# Shaping a nanobody against a CooT family protein

Our target was a CooT family nickel-binding protein from Chloroflexota. The site lay mostly on its beta strands, which offered both side chains to pack against and backbone to pair with.

Here is the target: MCLSNIFYVDSNGQQQEVMRDVAWMEAHDNGFLFVGLLGEQKFVQGEVRTIDFMDKHSVVLGVNIARHEQVSHASF

And the starting nanobody: DVQLVESGGGLVQAGGSLRVSCAASGRTSSIGFMGWFRQAPGKEREFVAAIFWSGDFTYYADSVKGRFTISRDSAKNTVYLQMNSLKPEDTAVYYCAAILARIVMSLTGADSYDYWGQGTQVTVSS

In silico complex, binder last:
Amino acid sequence: MCLSNIFYVDSNGQQQEVMRDVAWMEAHDNGFLFVGLLGEQKFVQGEVRTIDFMDKHSVVLGVNIARHEQVSHASF
Amino acid sequence: DVQLVESGGGLVQAGGSLRVSCAASGRTSSIGFMGWFRQAPGKEREFVAAIFWSGDFTYYADSVKGRFTISRDSAKNTVYLQMNSLKPEDTAVYYCAAILARIVMSLTGADSYDYWGQGTQVTVSS
């Protein structure tokens, strides 16, 4: 059984472990519910940055990317 | 700061229903989750239900699923716990609690909640 660990990358680019041995992940409007093997439940705000299915078995979340990258989008 | 005031507790017969309310005031825009806990005499405080302040997500303890409903009236900054099919073991002081918004919010541990109300007594007679 390969369980995933959850990490969060903060605004400084630092990665922190949020939760170990996650058995369930459920998406909601402003984040995710994670349920651990032993029944621990955490709600984590953010968006998915990466999921590594093979090597690390990890989910990395981060802060929502601001829509204030308007200069790049306005060029289209 | 956030201030929480519960109301609506009382005496009810087994099988009956009761709704308790929690009015929040102060810096309510800073709330991430609101929750209900309960404590029977001689027991530790236990988690009952939680609701995301800015959304529709709700979470329930197994012992109350299907009988209790947590809801919110955002216009009144008030959270409700509708308790149906009440049992004598539901007798407790019911506490409203709030977690300030943060990246990670642990929903079921009392130590994770930043603000607490004074409690309202619910007594279910057999």
């Amino acid at each position: 059984m390969c369980l995933s660990n959850i990490f969060y990358v903060d605004s400084n680019g630092q990665q922190q472990e949020v939760m170990r041995d996650v058995a369930w992940m459920e998406a909601h409007d402003n984040g995710f519910l994670f349920v651990g093997l032993l029944g621990e439940q955490k709600f984590v705000q953010g968006e998915v940055r990466t999921i590594d299915f093979m090597d690390k078995h990890s989910v990395v979340l981060g802060v929502n990317i601001a829509r204030h990258e308007q200069v790049s989008h306005a060029s289209f | 700061d956030v201030q929480l005031v519960e109301s609506g507790g009382g005496l009810v017969q087994a099988g009956g229903s009761l709704r308790v309310s929690c009015a929040a005031s102060g810096r309510t825009s800073s709330i991430g989750f609101m929750g209900w806990f309960r404590q029977a005499p001689g027991k530790e405080r236990e988690f009952v239900a939680a609701i995301f302040w800015s959304g529709d997500f709700t979470y329930y303890a197994d012992s109350v699923k299907g009988r209790f409903t947590i809801s919110r009236d955002s216009a009144k900054n008030t959270v409700y716990l509708q308790m149906n099919s009440l049992k004598p073991e539901d007798t407790a002081v019911y506490y409203c609690a709030a977690i300030l918004a943060r990246i990670v919010m642990s929903l079921t541990g009392a130590d994770s909640y930043d603000y607490w109300g004074q409690g309202t007594q619910v007594t279910v007679s057999s």

Numbering runs sequentially along each chain, rather than by an antibody scheme. All structures and binding effects were computed, and none has been tested experimentally.

At the start, the binder's CDR3 loop lay along a target strand, with Ile103 and Met105 hydrogen bonded, backbone to backbone, to target Gln45 and Phe43. Binder Phe33 in CDR1, and Phe52 and Phe57 in CDR2, gathered around that same Phe43.

## 1. Positions 103 and 104

We began in CDR3 with isoleucine 103 to threonine and valine 104 to leucine, which together were predicted to destabilize the complex. Thr103 kept the old contacts, but Leu104 lost target Val18 and Val44, retaining only Lys42. Leucine's shape may have fitted those valines poorly, though neither substitution was tested alone. The starting sequence remained the working design.

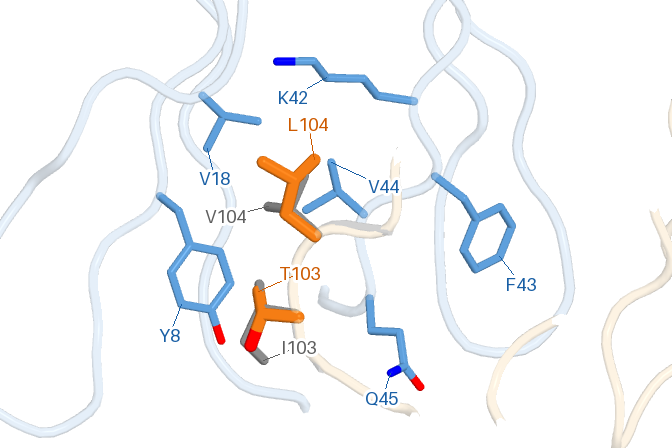
Isoleucine 103 to threonine and valine 104 to leucine, with old side chains gray, new ones orange, and target residues, including Tyr8, Val18 and Val44, blue. In every panel, a dashed line is a polar contact in that particular model; the text counts only contacts that most of the models share.

## 2. Positions 103 and 105

For predicted binding, isoleucine 103 to leucine with methionine 105 to phenylalanine was highly detrimental. The original residues had paired with the target's backbone and rested against its Tyr8 and Gln45. The variant could not be placed reliably, so no contacts explained the loss, and it was dropped.

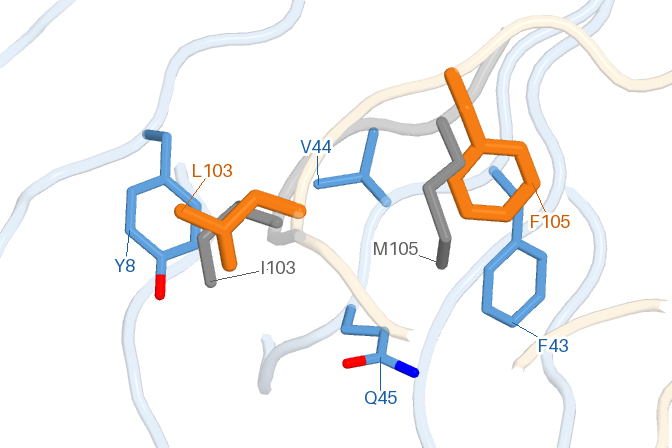
Isoleucine 103 to leucine and methionine 105 to phenylalanine, near target Tyr8, Phe43 and Gln45.

## 3. Positions 54 and 105

With serine 54 to glutamine in CDR2 and methionine 105 to valine, the binder was expected to bind about as readily as before. Position 54 gave up a faint touch on target Asn30. Val105 stopped packing against target Gln45 but kept the backbone bond to Phe43, suggesting that methionine's long side chain was dispensable. Neither substitution was kept.

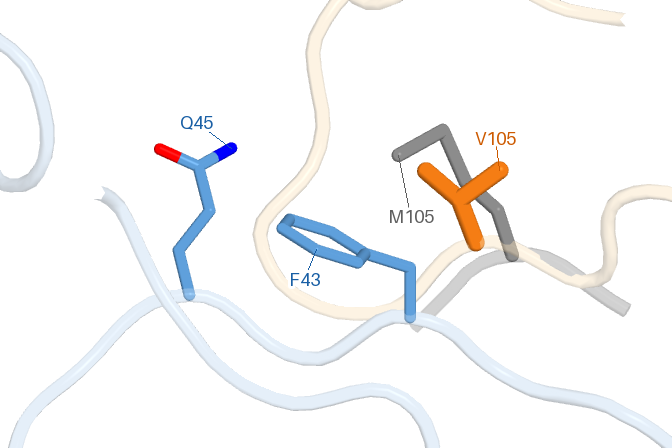
Methionine 105 to valine, beside target Phe43 and Gln45.

## 4. Position 57

When phenylalanine 57 to glutamine went into CDR2, predicted affinity rose. The ring had lain against target His28, Leu33 and Phe43, whereas glutamine only grazed His28 and Asp29.

Why might that help? Binder Tyr59 now reached target His28, framework Tyr60 gained a backbone hydrogen bond to target Gln41, and Ser106 replaced Val104 against target Lys42. Perhaps removing the bulky ring let its neighbors settle. Gln57 entered the working design.

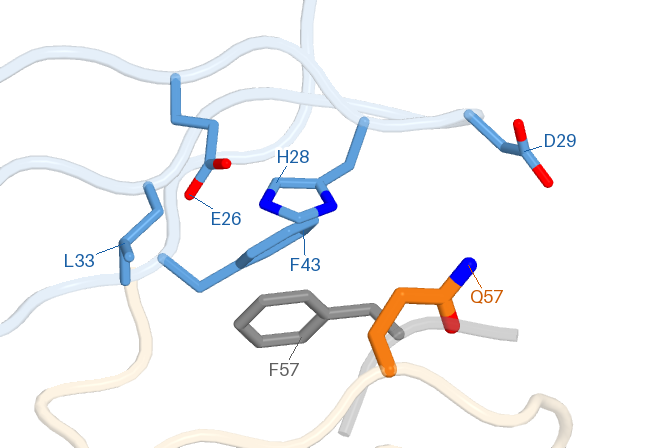
Phenylalanine 57 to glutamine, among target His28, Asp29, Leu33 and Phe43.

## 5. Positions 57 and 107

The variant combining glutamine 57 to asparagine and leucine 107 to isoleucine was modeled as a far worse binder than the working design. In CDR3, Leu107 had packed against target Gln41 and paired with its backbone. Isoleucine branches closer to the backbone and might have disturbed that pairing, but no dependable structure emerged. The pair was discarded.

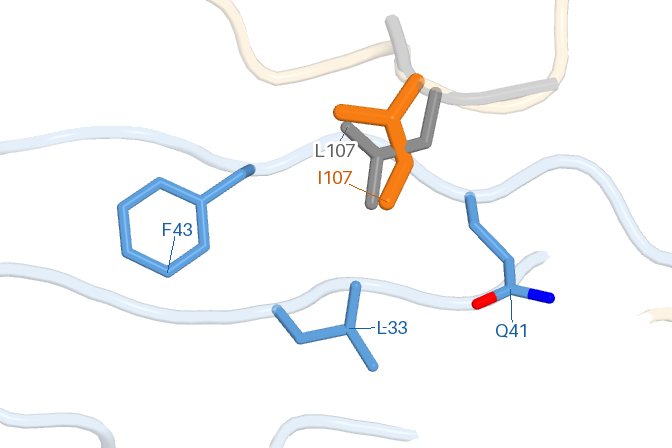
Leucine 107 to isoleucine, overlaid on the earlier design's pose, with target Leu33, Gln41 and Phe43.

## 6. Positions 33 and 107

Next came phenylalanine 33 to tryptophan and leucine 107 to tyrosine: by prediction, probably a much worse binder. Both enlarged side chains that already met the target, at Phe43 and Gln41 respectively. Crowding was plausible, although the variant's position was too uncertain to tell. Neither went forward.

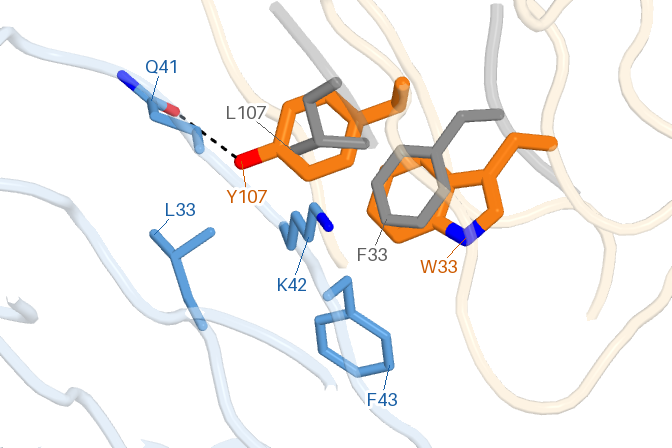
Phenylalanine 33 to tryptophan and leucine 107 to tyrosine, near target Leu33, Gln41 and Phe43.

## 7. Position 103

Isoleucine 103 to glycine left the computed stability of the complex about unchanged. Packing against target Tyr8, Ala74 and Phe76 disappeared, as did a backbone bond to Ser75. Yet the backbone bond to target Gln45 survived, binder Val104 took over at Tyr8, and Gln57 hydrogen bonded to target His28. Those gains may have compensated. The working design kept isoleucine.

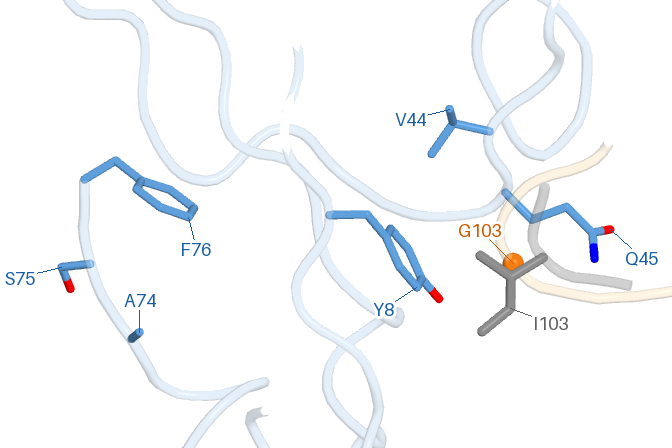
Isoleucine 103 to glycine, with target Tyr8, Gln45, Ala74, Ser75 and Phe76.

## 8. Positions 33 and 57

Phenylalanine 33 to tyrosine with glutamine 57 to alanine was strongly detrimental to modeled binding. Phe33 had leaned on target Phe43, where an added hydroxyl might be hard to accommodate, while Gln57 had only brushed the surface. Without a trustworthy bound arrangement, the cause stayed open. Both were set aside.

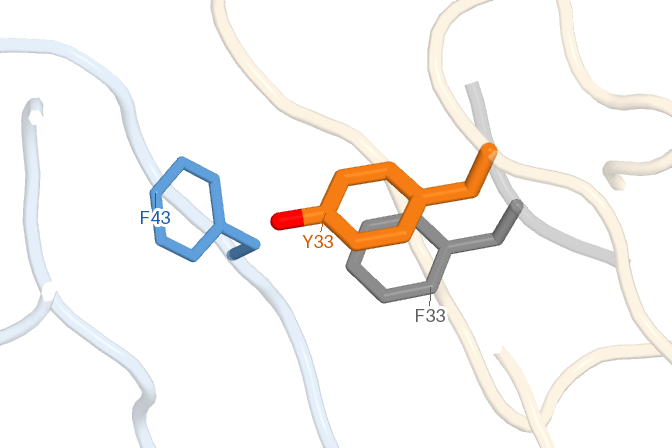
Phenylalanine 33 to tyrosine, beside target Phe43.

## 9. Positions 102 and 103

After arginine 102 to alanine and isoleucine 103 to phenylalanine, the binder was predicted to bind far less readily. Both original CDR3 residues had hydrogen bonded to target Gln45 through their backbones. The replacements could do so in principle, but the model found no convincing placement, leaving the loss unexplained. The working design stood.

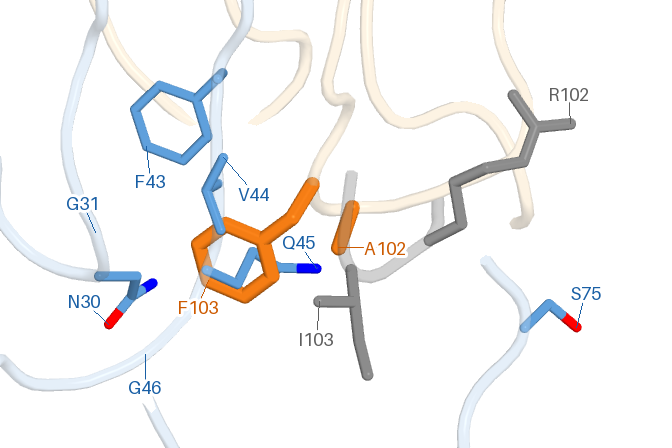
Arginine 102 to alanine and isoleucine 103 to phenylalanine, overlaid on the earlier design's pose, near target Val44, Gln45 and Ser75.

## 10. Position 33

With phenylalanine 33 to serine alone, predicted affinity fell. The small polar side chain made no lasting contact where the ring had met target Phe43. Binder Phe52 picked up packing there, but Tyr59 lost its packing against target His28, and Met105 against Gln45. A neighboring ring apparently could not stand in for Phe33, which was retained.

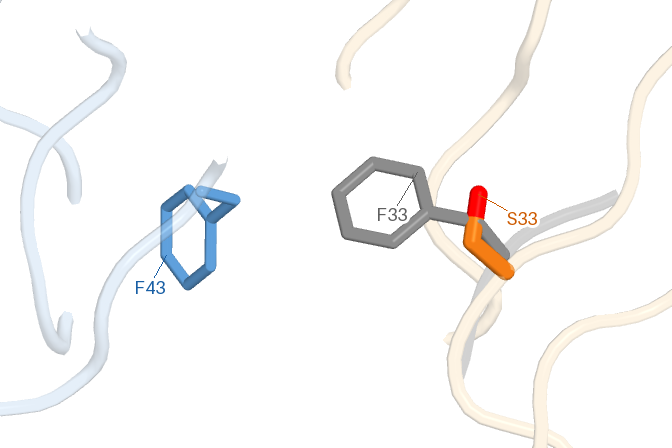
Phenylalanine 33 to serine, with target Phe43.

## 11. Position 102

Arginine 102 to proline gave a far worse predicted binder than the working design. Arg102 had used its backbone to bond to target Gln45. Proline lacks an amide hydrogen and restricts backbone geometry, and either could have upset CDR3, though no reliable complex was available to check. Arginine stayed.

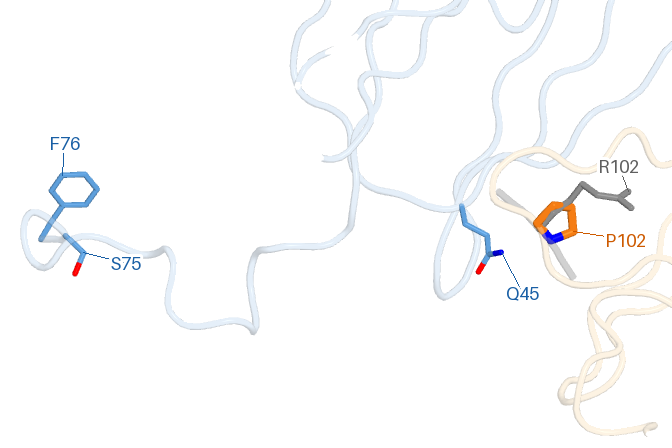
Arginine 102 to proline, near target Gln45, Ser75 and Phe76.

## 12. Positions 33 and 105

For phenylalanine 33 to glycine with methionine 105 to arginine, the prediction was probably a much poorer binder. Arg105 looked well connected: it kept the backbone bond to target Phe43, packed against that residue, hydrogen bonded to Gln45 and formed a salt bridge with Glu69.

But Gly33 lost hold of target Phe43, and binder Tyr60 and Arg102 lost their backbone bonds to the target. The new contacts, including some in CDR2, seemingly could not cover those losses. The pair was dropped.

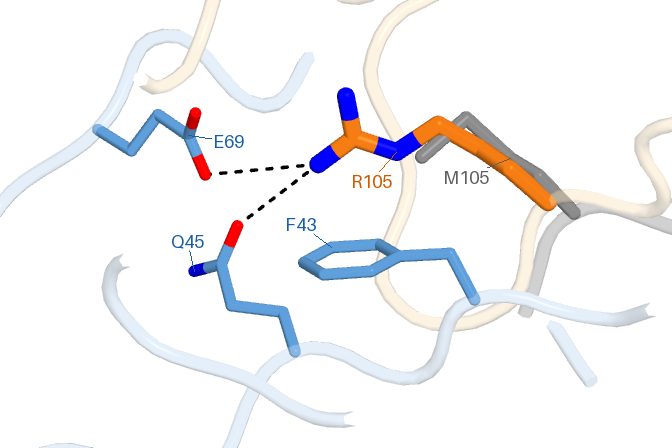
Methionine 105 to arginine, with target Phe43, Gln45 and Glu69.

## 13. Position 59

Tyrosine 59 to leucine, in CDR2, destabilized the modeled complex. Tyrosine had hydrogen bonded to target His28 and packed against both His28 and Leu33. Leucine touched Leu33 and Gln41 but left His28, while binder Tyr60 lost its bond to Gln41 and Thr108 its packing against target Glu40. Reaching His28 appeared to matter, and leucine was not adopted.

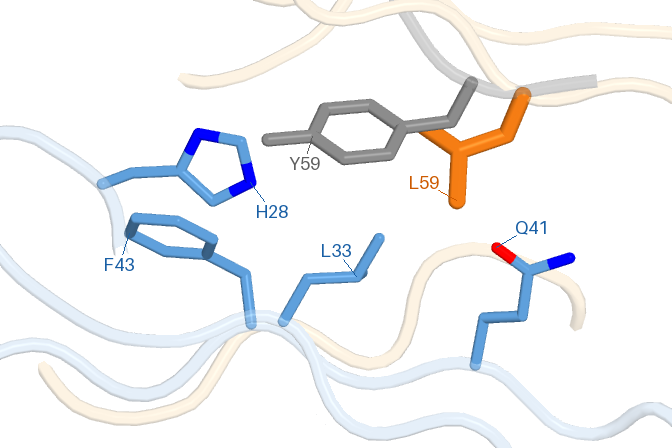
Tyrosine 59 to leucine, among target His28, Leu33, Gln41 and Phe43.

## 14. Position 57

On its own, glutamine 57 to asparagine was roughly neutral for predicted binding. The shorter amide rested against target His28, which glutamine had only skimmed. Recall step 5: this result pointed to leucine 107 to isoleucine, alone or in combination, as the likely source of that large loss. Gln57 remained.

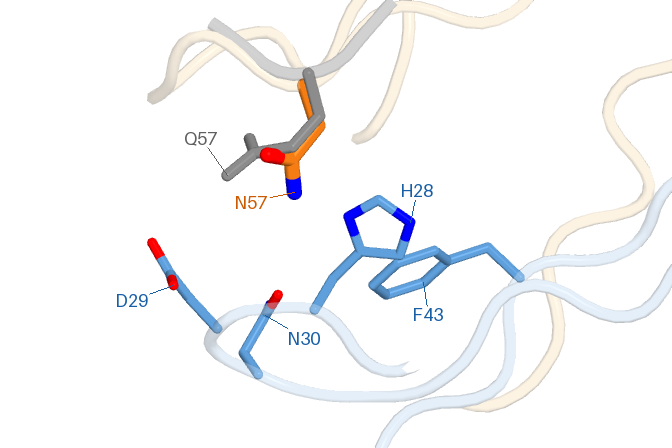
Glutamine 57 to asparagine, near target His28, Asp29 and Asn30.

## 15. Position 106

With serine 106 to lysine in CDR3, the binder was expected to bind much less readily. Serine had sat against target Lys42. Lysine kept that contact and added packing and a salt bridge with target Glu40, so the contacts did not explain the result. Confining a long, positive side chain beside Lys42 may have been costly. Serine was kept.

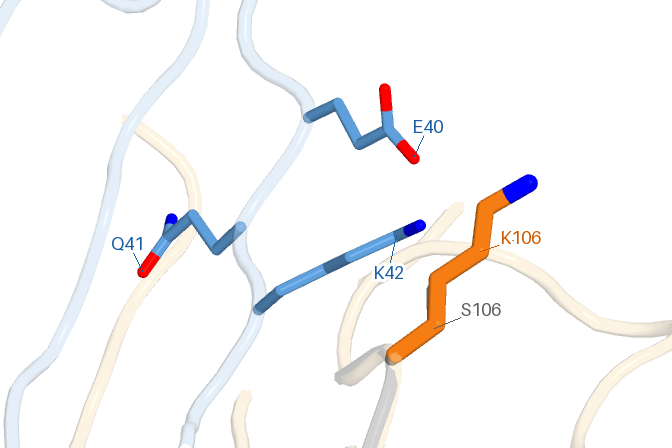
Serine 106 to lysine, beside target Glu40, Gln41 and Lys42.

## 16. Position 52

When phenylalanine 52 to arginine went into CDR2, computed affinity rose. In the working design, Phe52 no longer had a consistent partner. Arginine hydrogen bonded to target Asn30 and the backbone of Asp29, and also lay against Phe43. Its long chain and hydrogen-donating tip seemed to suit a polar loop bordering an aromatic patch. Arg52 was carried forward.

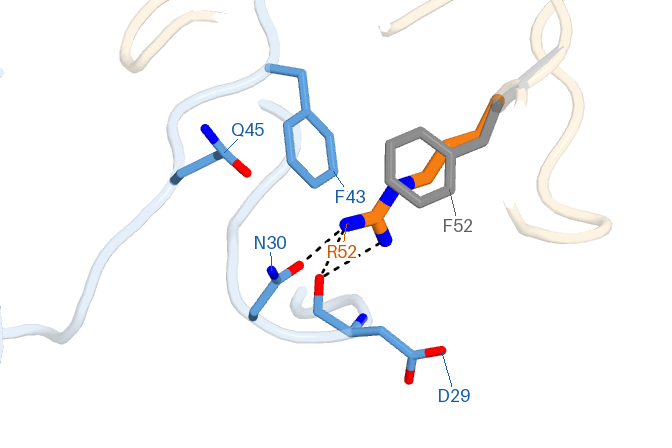
Phenylalanine 52 to arginine, with target Asp29, Asn30 and Phe43.

## 17. Positions 59 and 104

The variant with tyrosine 59 to phenylalanine and valine 104 to isoleucine was a better predicted binder than the working design. Phe59 kept target His28 and Leu33 and added Phe43, suggesting that the ring mattered more than the hydroxyl. Ile104, beta-branched like valine, held target Val18 and Val44, which leucine had lost in step 1. Neither substitution could be credited separately, and both were kept.

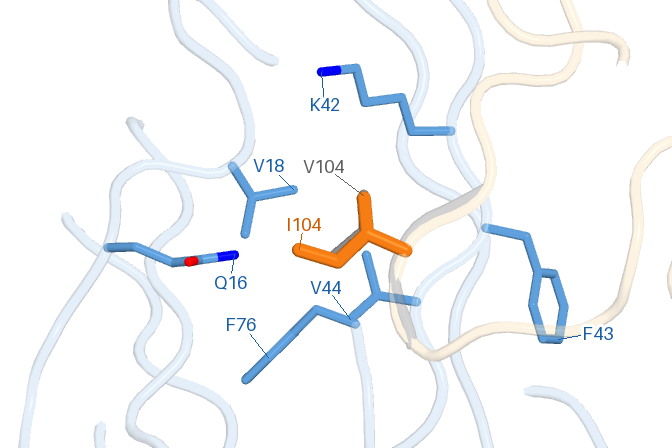
Valine 104 to isoleucine, near target Val18, Lys42 and Val44.

## What this target asked of a binder

The best design overall was: DVQLVESGGGLVQAGGSLRVSCAASGRTSSIGFMGWFRQAPGKEREFVAAIRWSGDQTFYADSVKGRFTISRDSAKNTVYLQMNSLKPEDTAVYYCAAILARIIMSLTGADSYDYWGQGTQVTVSS

It carried Arg52, Gln57, Phe59 and Ile104, had a confidently modeled interface, and was predicted to bind far better than the start.

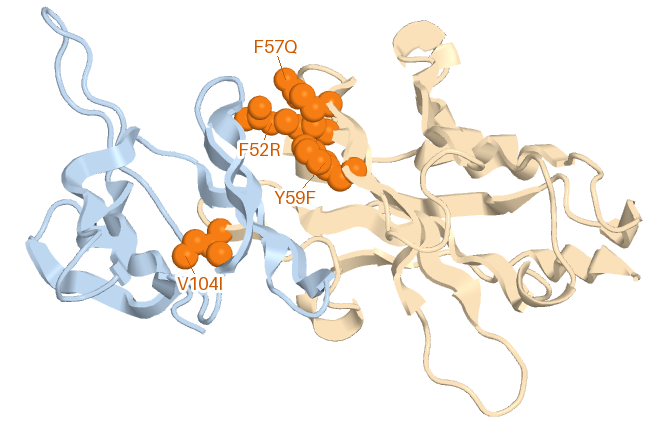
The final complex, with the target pale blue, the binder pale orange, and side chains that differ from the start as orange spheres.

So what did the predictions favor? First, a CDR3 whose backbone paired with the target strand, through binder positions 103, 105 and 107 opposite target Gln45, Phe43 and Gln41. Positions 103 and 105 tolerated glycine and valine respectively, with that pairing intact. Around them, the models favored a beta-branched hydrophobic residue at 104, a small serine at 106 and, probably, leucine at 107.

Second, they favored surrounding target Phe43, with phenylalanine at binder position 33, an aromatic ring at 59 that also reached target His28, and arginine at 52 bonding to the nearby loop. At binder position 57, a polar amide did better than phenylalanine.

They argued against proline at 102, lysine at 106, leucine at 59 and shrinking the side chain at 33. Larger rings at 33 and aromatics at 103, 105 or 107 also fared badly, though only in paired substitutions. And an added salt bridge was no guarantee: both variants that gained one were predicted to bind far worse.